The target is a DUF3077 domain-containing protein from Pseudomonas.

Target sequence: MKPPSFDELDSEAARRALDFYLNPTTSQRPVTDEPLVVAREDLNADEAITHAAALLRSVAATVFEAAEHQRGTVRDSLYTVMHLMNMARALLDRYIIEQEKADTQ

Starting binder sequence: SPLLNEALALMREAIELLVSAIQQLPEKDKPIISAALNLVQEGMQIVAEATGDEEIIREVNEFVAESKEKVS

Folding the sequences together gives this model.
């Protein structure tokens, strides 16, 4: 028996905004600028963290699939990467949840 | 490997986002995001090694080093 708070989970406007920021085609990098690390000045911290968490879910799925094509220590290393991504995502999710609680006060 | 290159690209984007977030956060919030950043940086280097491509490995190591400097 788990009566989830549907109103807390179902925000169509929030989902559309998240989909917009998670869509790689809306992310922009300077065409002529090739720095190793590109600053994301178009996103605030919470937006950046939410986007990063979604990307880590995709990384975990991708390295899992890649590991299925490998053997031995390379395969084990890729499974380790999947675990590292899940751990990193858990930390980001914890932050996101804590911020959502603070915002609803 | 196309999958490994895809994973590297996604991790690059994630690192850039986390670096940006850390630079904007108050000090009390930086440690948990920095911990997540460290895990992604480690994973990216492991994936780079798995490619067996010395150019990719060098580029990833330089990228990771730069990202660490930006949040130090």
């Amino acid at each position: 028996m788990k009566p989830p708070s549907f109103d807390e989970l179902d925000s169509e406007a929030a989902r559309r905004a998240l989909d917009f920021y998670l869509n790689p085609t809306t992310s922009q990098r300077p065409v002529t600028d090739e720095p190793l690390v590109v600053a994301r000045e178009d996103l605030n911290a919470d937006e950046a963290i939410t986007h990063a968490a979604a990307l880590l879910r995709s990384v975990a799925a991708t390295v899992f699939e890649a590991a299925e094509h490998q053997r031995g220590t390379v395969r084990d290393s890729l499974y380790t990467v999947m675990h590292l991504m899940n751990m990193a995502r858990a930390l980001l999710d914890r932050y996101i949840i804590e911020q959502e609680k603070a915002d609803t006060q | 490997s196309p999958l490994l290159n895809e994973a590297l690209a996604l991790m690059r984007e994630a690192i850039e986002l986390l670096v940006s977030a850390i630079q904007q956060l108050p000090e009390k919030d930086k440690p948990i995001i920095s911990a997540a950043l460290n895990l992604v940086q480690e994973g990216m280097q492991i994936v780079a090694e798995a490619t067996g491509d010395e150019e990719i490995i060098r580029e990833v190591n330089e990228f990771v080093a730069e990202s660490k400097e930006k949040v130090s």

Nothing here is measured in a lab; every structure and outcome is a computed prediction.

## Variant 1: L17→A + I32→L

Predicted binding by L17→A + I32→L far surpasses that of the starting design. In binder helix 1, L17 lies against target R40, A48, H51 and A52, whereas alanine keeps only A48. Nearby, binder E13 gains a salt bridge to target R40, a hydrogen bond to H51 and packing on L55, perhaps because the smaller neighbor leaves room. In helix 2, L32 keeps isoleucine's contacts with target L91 and R94 and adds Y95. Either mutation could drive the gain, and both carry forward in the new incumbent.

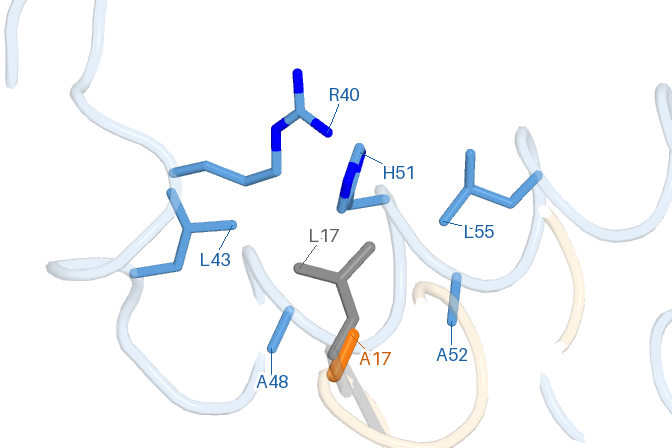
L17→A beside target R40, A48, H51 and A52, with the old side chain gray, the new one orange and target residues blue. Each close-up shows one of several predicted models, with close polar atoms joined by dashes; the discussion ignores those that don't recur across predictions.

## Variant 2: L3→F + L39→E

Once L3→F + L39→E is made, the binder is expected to grip far more loosely than the incumbent. The pose changes: binder position 3, early in helix 1, leaves target T62, E65 and A66 for L91, R94, Y95 and E98. Position 39, in helix 2, leaves target M87 and A88 to hydrogen-bond with S58 and touch V59. A charge plausibly suits the original nonpolar patch poorly, though the phenylalanine may also be responsible.

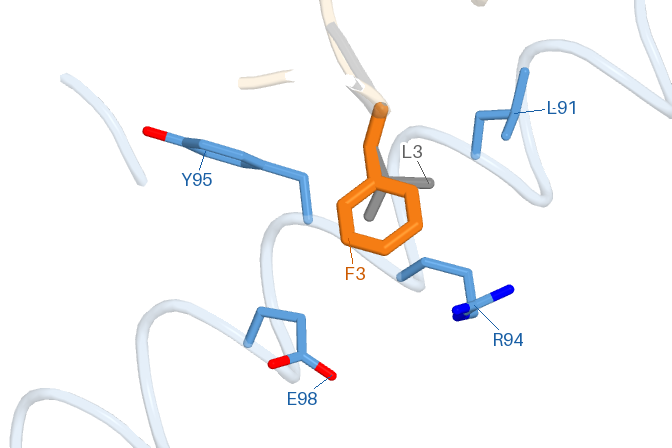
L3→F near target L91, R94, Y95 and E98, with the old binder laid onto the new pose.

## Variant 3: Q24→V

The Q24→V variant is predicted to bind about as well as the incumbent, which stays. At the end of binder helix 1, glutamine hydrogen-bonds to the backbone of target L43 and A45 and rests on N44 and A45. Valine cannot make those bonds and only grazes target E41 and A45. The salt bridge from binder E13 also disappears, while binder L25 picks up target I49. Either the new packing compensates or these polar contacts contribute little.

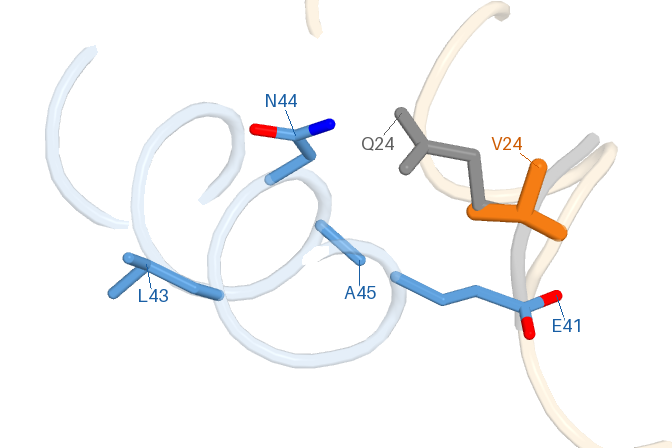
Q24→V beside target E41, L43, N44 and A45.

## Variant 4: L3→F + A36→W

For L3→F + A36→W, the predicted verdict is a severely impaired binder. Binder A36, in helix 2, sits against target A88, L91 and L92, where tryptophan likely cannot fit. In a different pose, W36 meets target V59, T62, V63, A66 and L78, hydrogen-bonding to T62, and F3 again moves to the patch around Y95. Since L3→F also appears in variant 2, the tryptophan cannot be singled out.

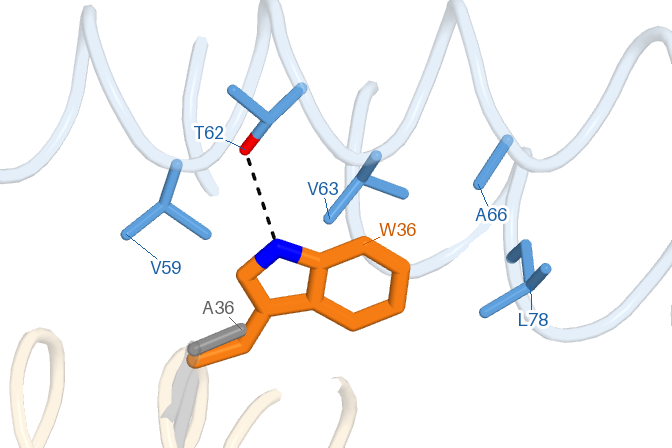
A36→W near target V59, T62, V63, A66 and L78, with the old binder laid onto the new pose.

## Variant 5: L10→Y + L25→W

For L10→Y + L25→W, computed binding is much lower, and the pose shifts. Binder position 10, in helix 1, trades target S58 and V59 for L84, M87, A88 and L91. Position 25, in the loop after that helix, trades target A45 and Y95 for Q70 and V74. One or both rings may be too bulky for the sites the leucines occupy.

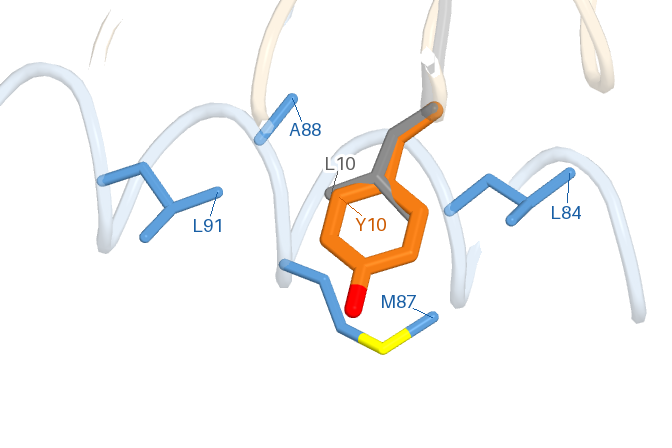
L10→Y near target L84, M87, A88 and L91, with the old binder laid onto the new pose.

## Variant 6: L32→A

Predicted binding by L32→A trails far behind that of the incumbent. Leucine spans target L91, R94 and Y95, but alanine only brushes L91. Binder L25 also loses target Y95, and binder A50 loses target L78. This single mutation suggests that the pose depends on a side chain long enough to cover this patch.

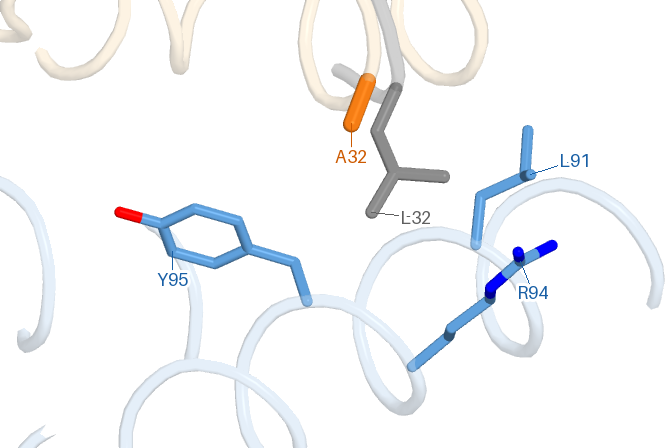
L32→A beside target L91, R94 and Y95.

## Variant 7: L10→S + L39→Q

With L10→S + L39→Q, the modelled grip is far looser. Serine gives up leucine's packing on target S58 and V59, just skimming L55 and V59. Glutamine keeps target M87 and A88 and adds a hydrogen bond to the A88 backbone. Binder A14 gains target A52, while binder A50 loses target L78. Making two nonpolar contact residues polar likely costs more than the new bond returns.

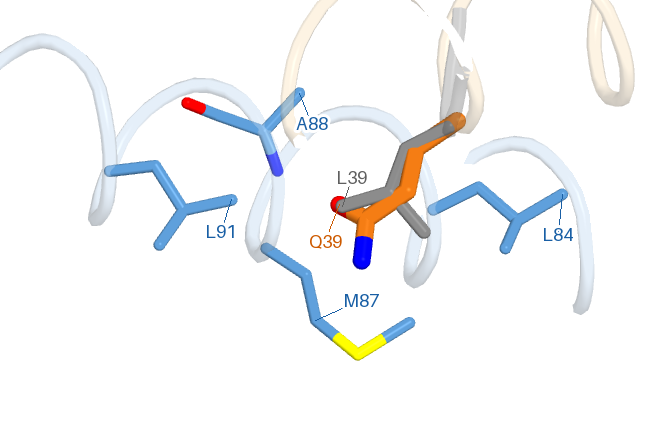
L39→Q beside target L84, M87, A88 and L91.

## Variant 8: E69→A

The E69→A variant is predicted to bind better, and it becomes the incumbent. Binder position 69, in helix 3, has no steady target contact before or after, so contacts do not explain the gain. Alanine's preference for helices or the removal of a negative charge might help indirectly.

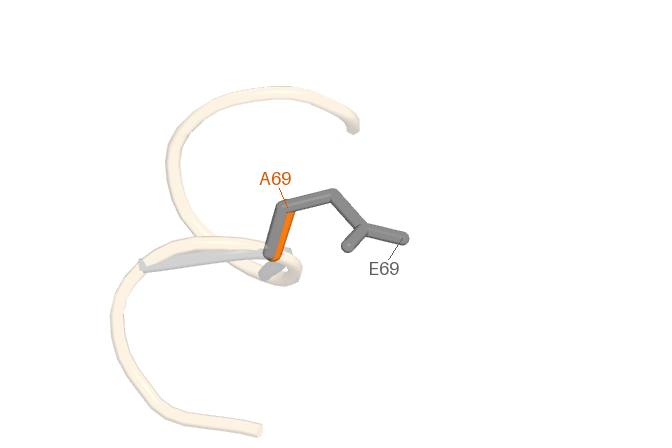
E69→A, with the old binder laid onto the new pose and no target residue close enough to draw.

## Variant 9: A50→V

The computed verdict on A50→V is a much weaker binder. Binder position 50, late in helix 2, touches target L78 with either side chain, so the contacts leave the loss unexplained. Valine branches close to the backbone and favors helices less than alanine, so crowding or helix strain is possible.

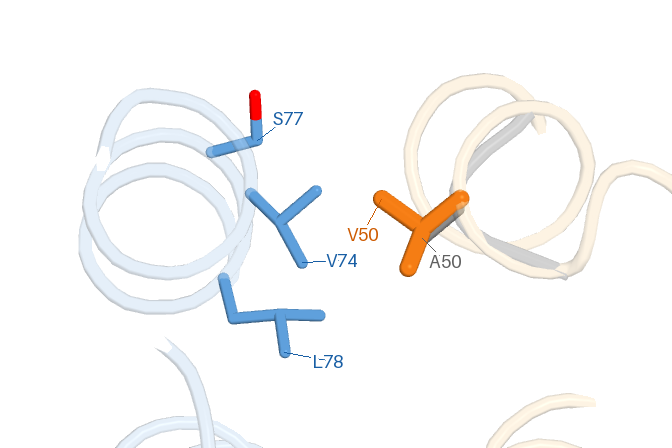
A50→V near target V74, S77 and L78, with the old binder laid onto the new pose.

## Variant 10: M11→Q + E49→K

For M11→Q + E49→K, predicted binding is higher. In binder helix 1, methionine touches target V59 and M85, and glutamine retains only V59. Position 49, in helix 2, makes no steady target contact with either charge. The contacts offer no explanation, though this is another gain accompanying the removal of a glutamate. Both mutations join the incumbent, with neither tested alone.

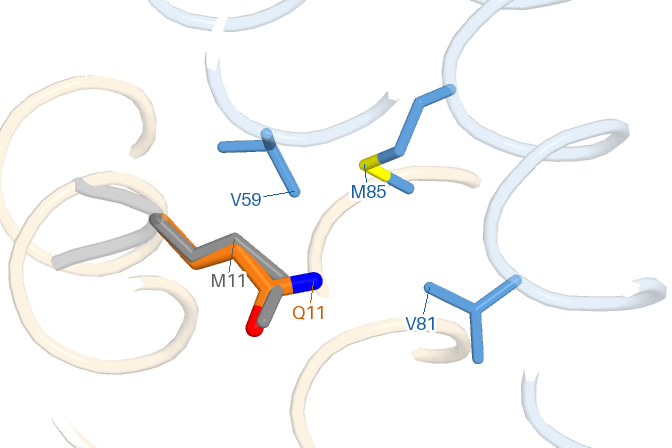
M11→Q beside target V59, V81 and M85.

## Variant 11: L10→I + L32→A

Modelled binding by L10→I + L32→A falls far short of the incumbent's, and no reliable pose emerges. The binder leucines being replaced cover target S58 and V59 from position 10, and L91, R94 and Y95 from position 32. L32→A is very costly alone in variant 6, so this result says little about isoleucine.

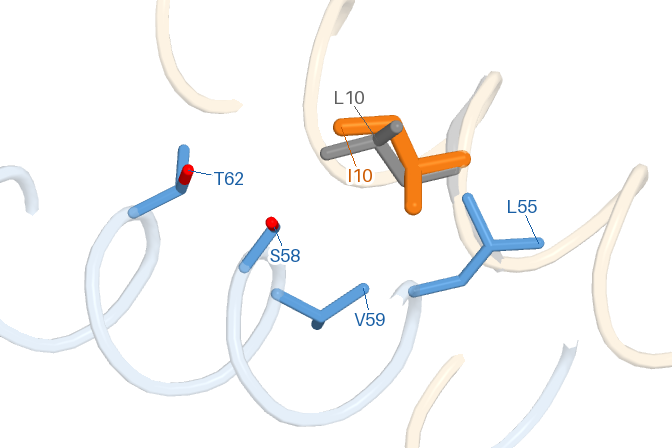
L10→I near target L55, S58, V59 and T62, with the variant laid onto the earlier design's pose.

## Variant 12: A14→D + A36→L

Once A14→D + A36→L is made, the predicted grip loosens greatly and the binder's placement becomes uncertain. In the incumbent, A14 in helix 1 faces target L55 and L56, and A36 faces target A88, L91 and L92. Aspartate would bury a charge against leucines, and the larger residue at 36 could crowd a close fit. Either might be enough.

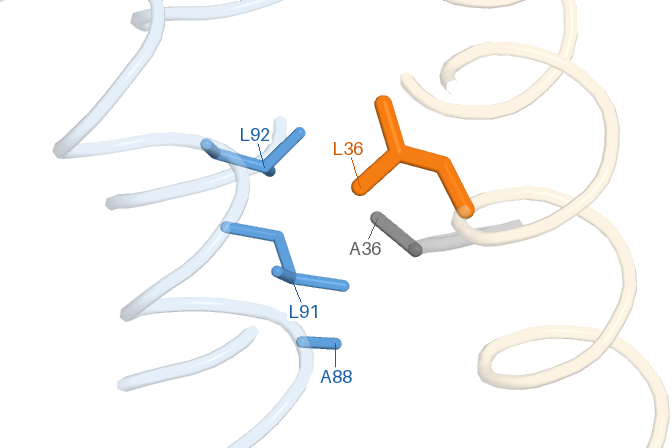
A36→L near target A88, L91 and L92, with the variant laid onto the earlier design's pose.

## Variant 13: L18→A + Q24→S

The L18→A + Q24→S variant is expected to bind far worse. Binder L18, in helix 1, reaches target A52 and L92, while alanine holds no steady contact. Serine loses glutamine's backbone hydrogen bonds and only grazes target A45; binder A14 gains target A52. Since Q24→V loses those bonds at no clear cost, the missing leucine is the likelier cause.

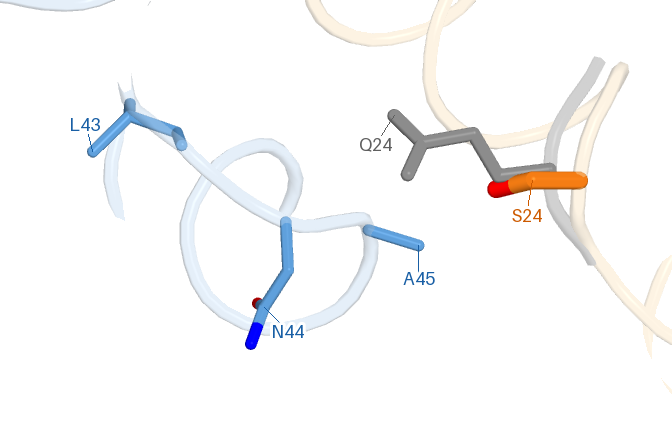
Q24→S beside target L43, N44 and A45.

## Variant 14: Q11→F + L25→M

For Q11→F + L25→M, the predicted verdict is a heavily impaired binder with no dependable pose. In the incumbent, Q11 touches target V59, and L25 links target A45 and Y95. A rigid ring may not fit where flexible methionine and glutamine do, or methionine at 25 may fill leucine's place poorly.

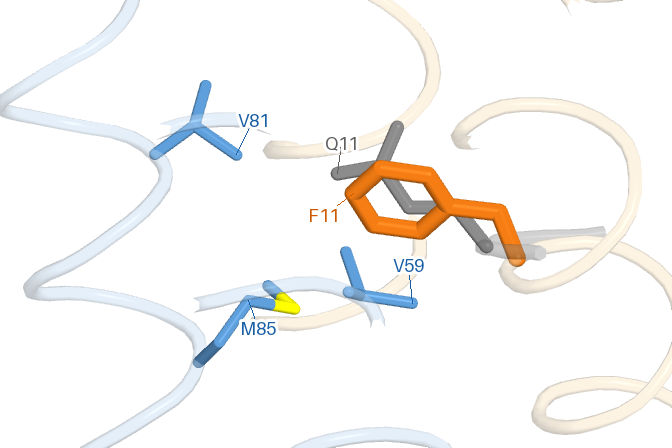
Q11→F beside target V59, V81 and M85.

## Variant 15: A7→T + I33→W

For A7→T + I33→W, computed binding is far lower, and the pose is unresolved. Binder A7, in helix 1, lightly touches target V59, T62 and V63, while I33, in helix 2, nestles among target I49, L92 and Y95. Both mutations add bulk, and tryptophan in particular may overfill its site, but their effects are not separated.

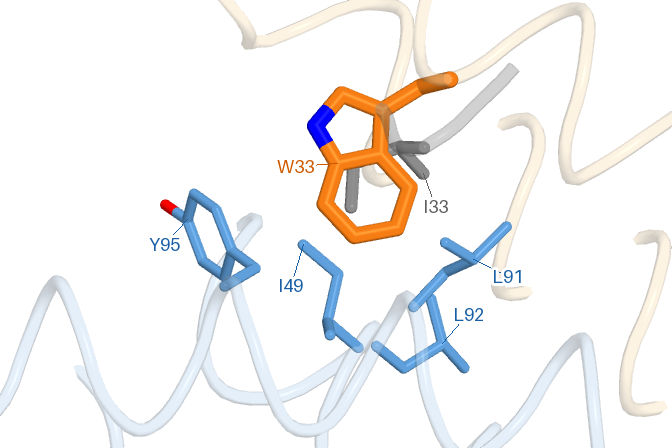
I33→W near target I49, L91, L92 and Y95, with the variant laid onto the earlier design's pose.

## Variant 16: E6→R + L32→R

Predicted binding by E6→R + L32→R resembles that of the incumbent, which stays. The pose differs, however. Binder position 6, in helix 1, moves from target T62 to L91, and position 32 moves from target L91, R94 and Y95 to T62, E65 and A66. Arginine may prefer the acidic target E65 to the basic R94. The tie therefore does not show that it can replace leucine at the original site.

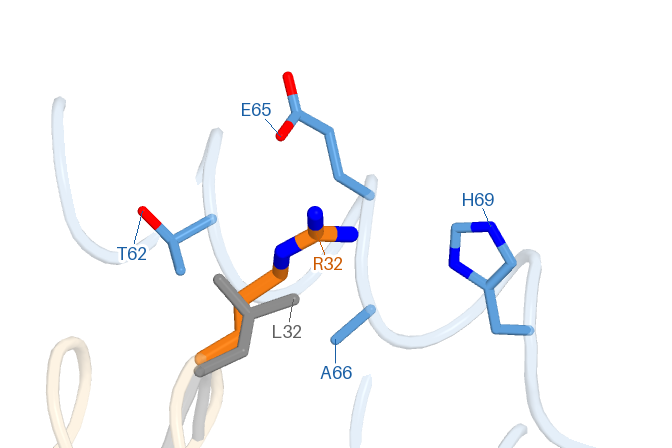
L32→R near target T62, E65, A66 and H69, with the old binder laid onto the new pose.

## The resulting design

Variant 10 is the best overall, carrying M11→Q + L17→A + I32→L + E49→K + E69→A. It has a confidently modelled interface and is predicted to bind far better than the start.

Final binder sequence: SPLLNEALALQREAIEALVSAIQQLPEKDKPLISAALNLVQEGMQIVAKATGDEEIIREVNEFVAESKAKVS

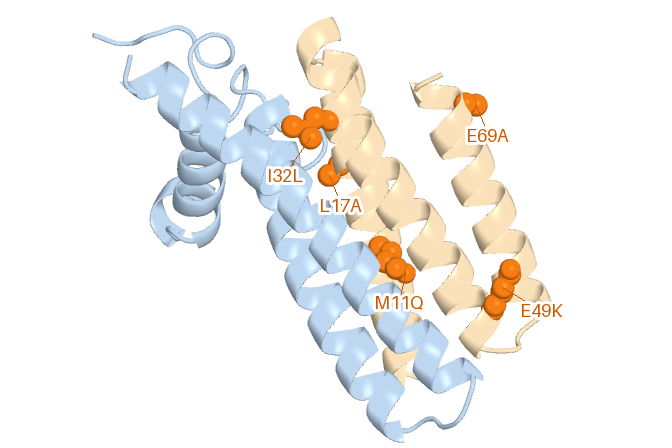
The final complex, with the target pale blue, the binder pale orange and side chains that differ from the start as orange spheres.

## What the target wants

The predictions favor two binder helices laying medium-sized aliphatic side chains across a largely nonpolar helical surface. The clearest case is binder L32 on target L91, R94 and Y95. Paired mutations also support keeping binder L18 on target A52 and L92, I33 on target I49, L92 and Y95, L10 on target S58 and V59, and L39 on target M87 and A88, along with leucines at binder positions 3 and 25.

Where the helices approach closely, the predictions favor alanine: at binder position 50 on direct evidence, and at 7, 14, 17 and 36 on evidence from pairs. Polar side chains fit at binder Q11 and at E13, which hydrogen-bonds to target H51, while Q24's hydrogen bonds appear dispensable. Replacing the non-contacting binder glutamates 49 and 69 accompanies predicted gains, for uncertain reasons.

The changes to avoid are shortening the leucines at binder positions 18 and 32, making those at 10 and 39 polar, and enlarging or charging the close-packed alanines. Every variant that introduces an aromatic ring at the interface is predicted to bind far worse, though each also carries a second mutation.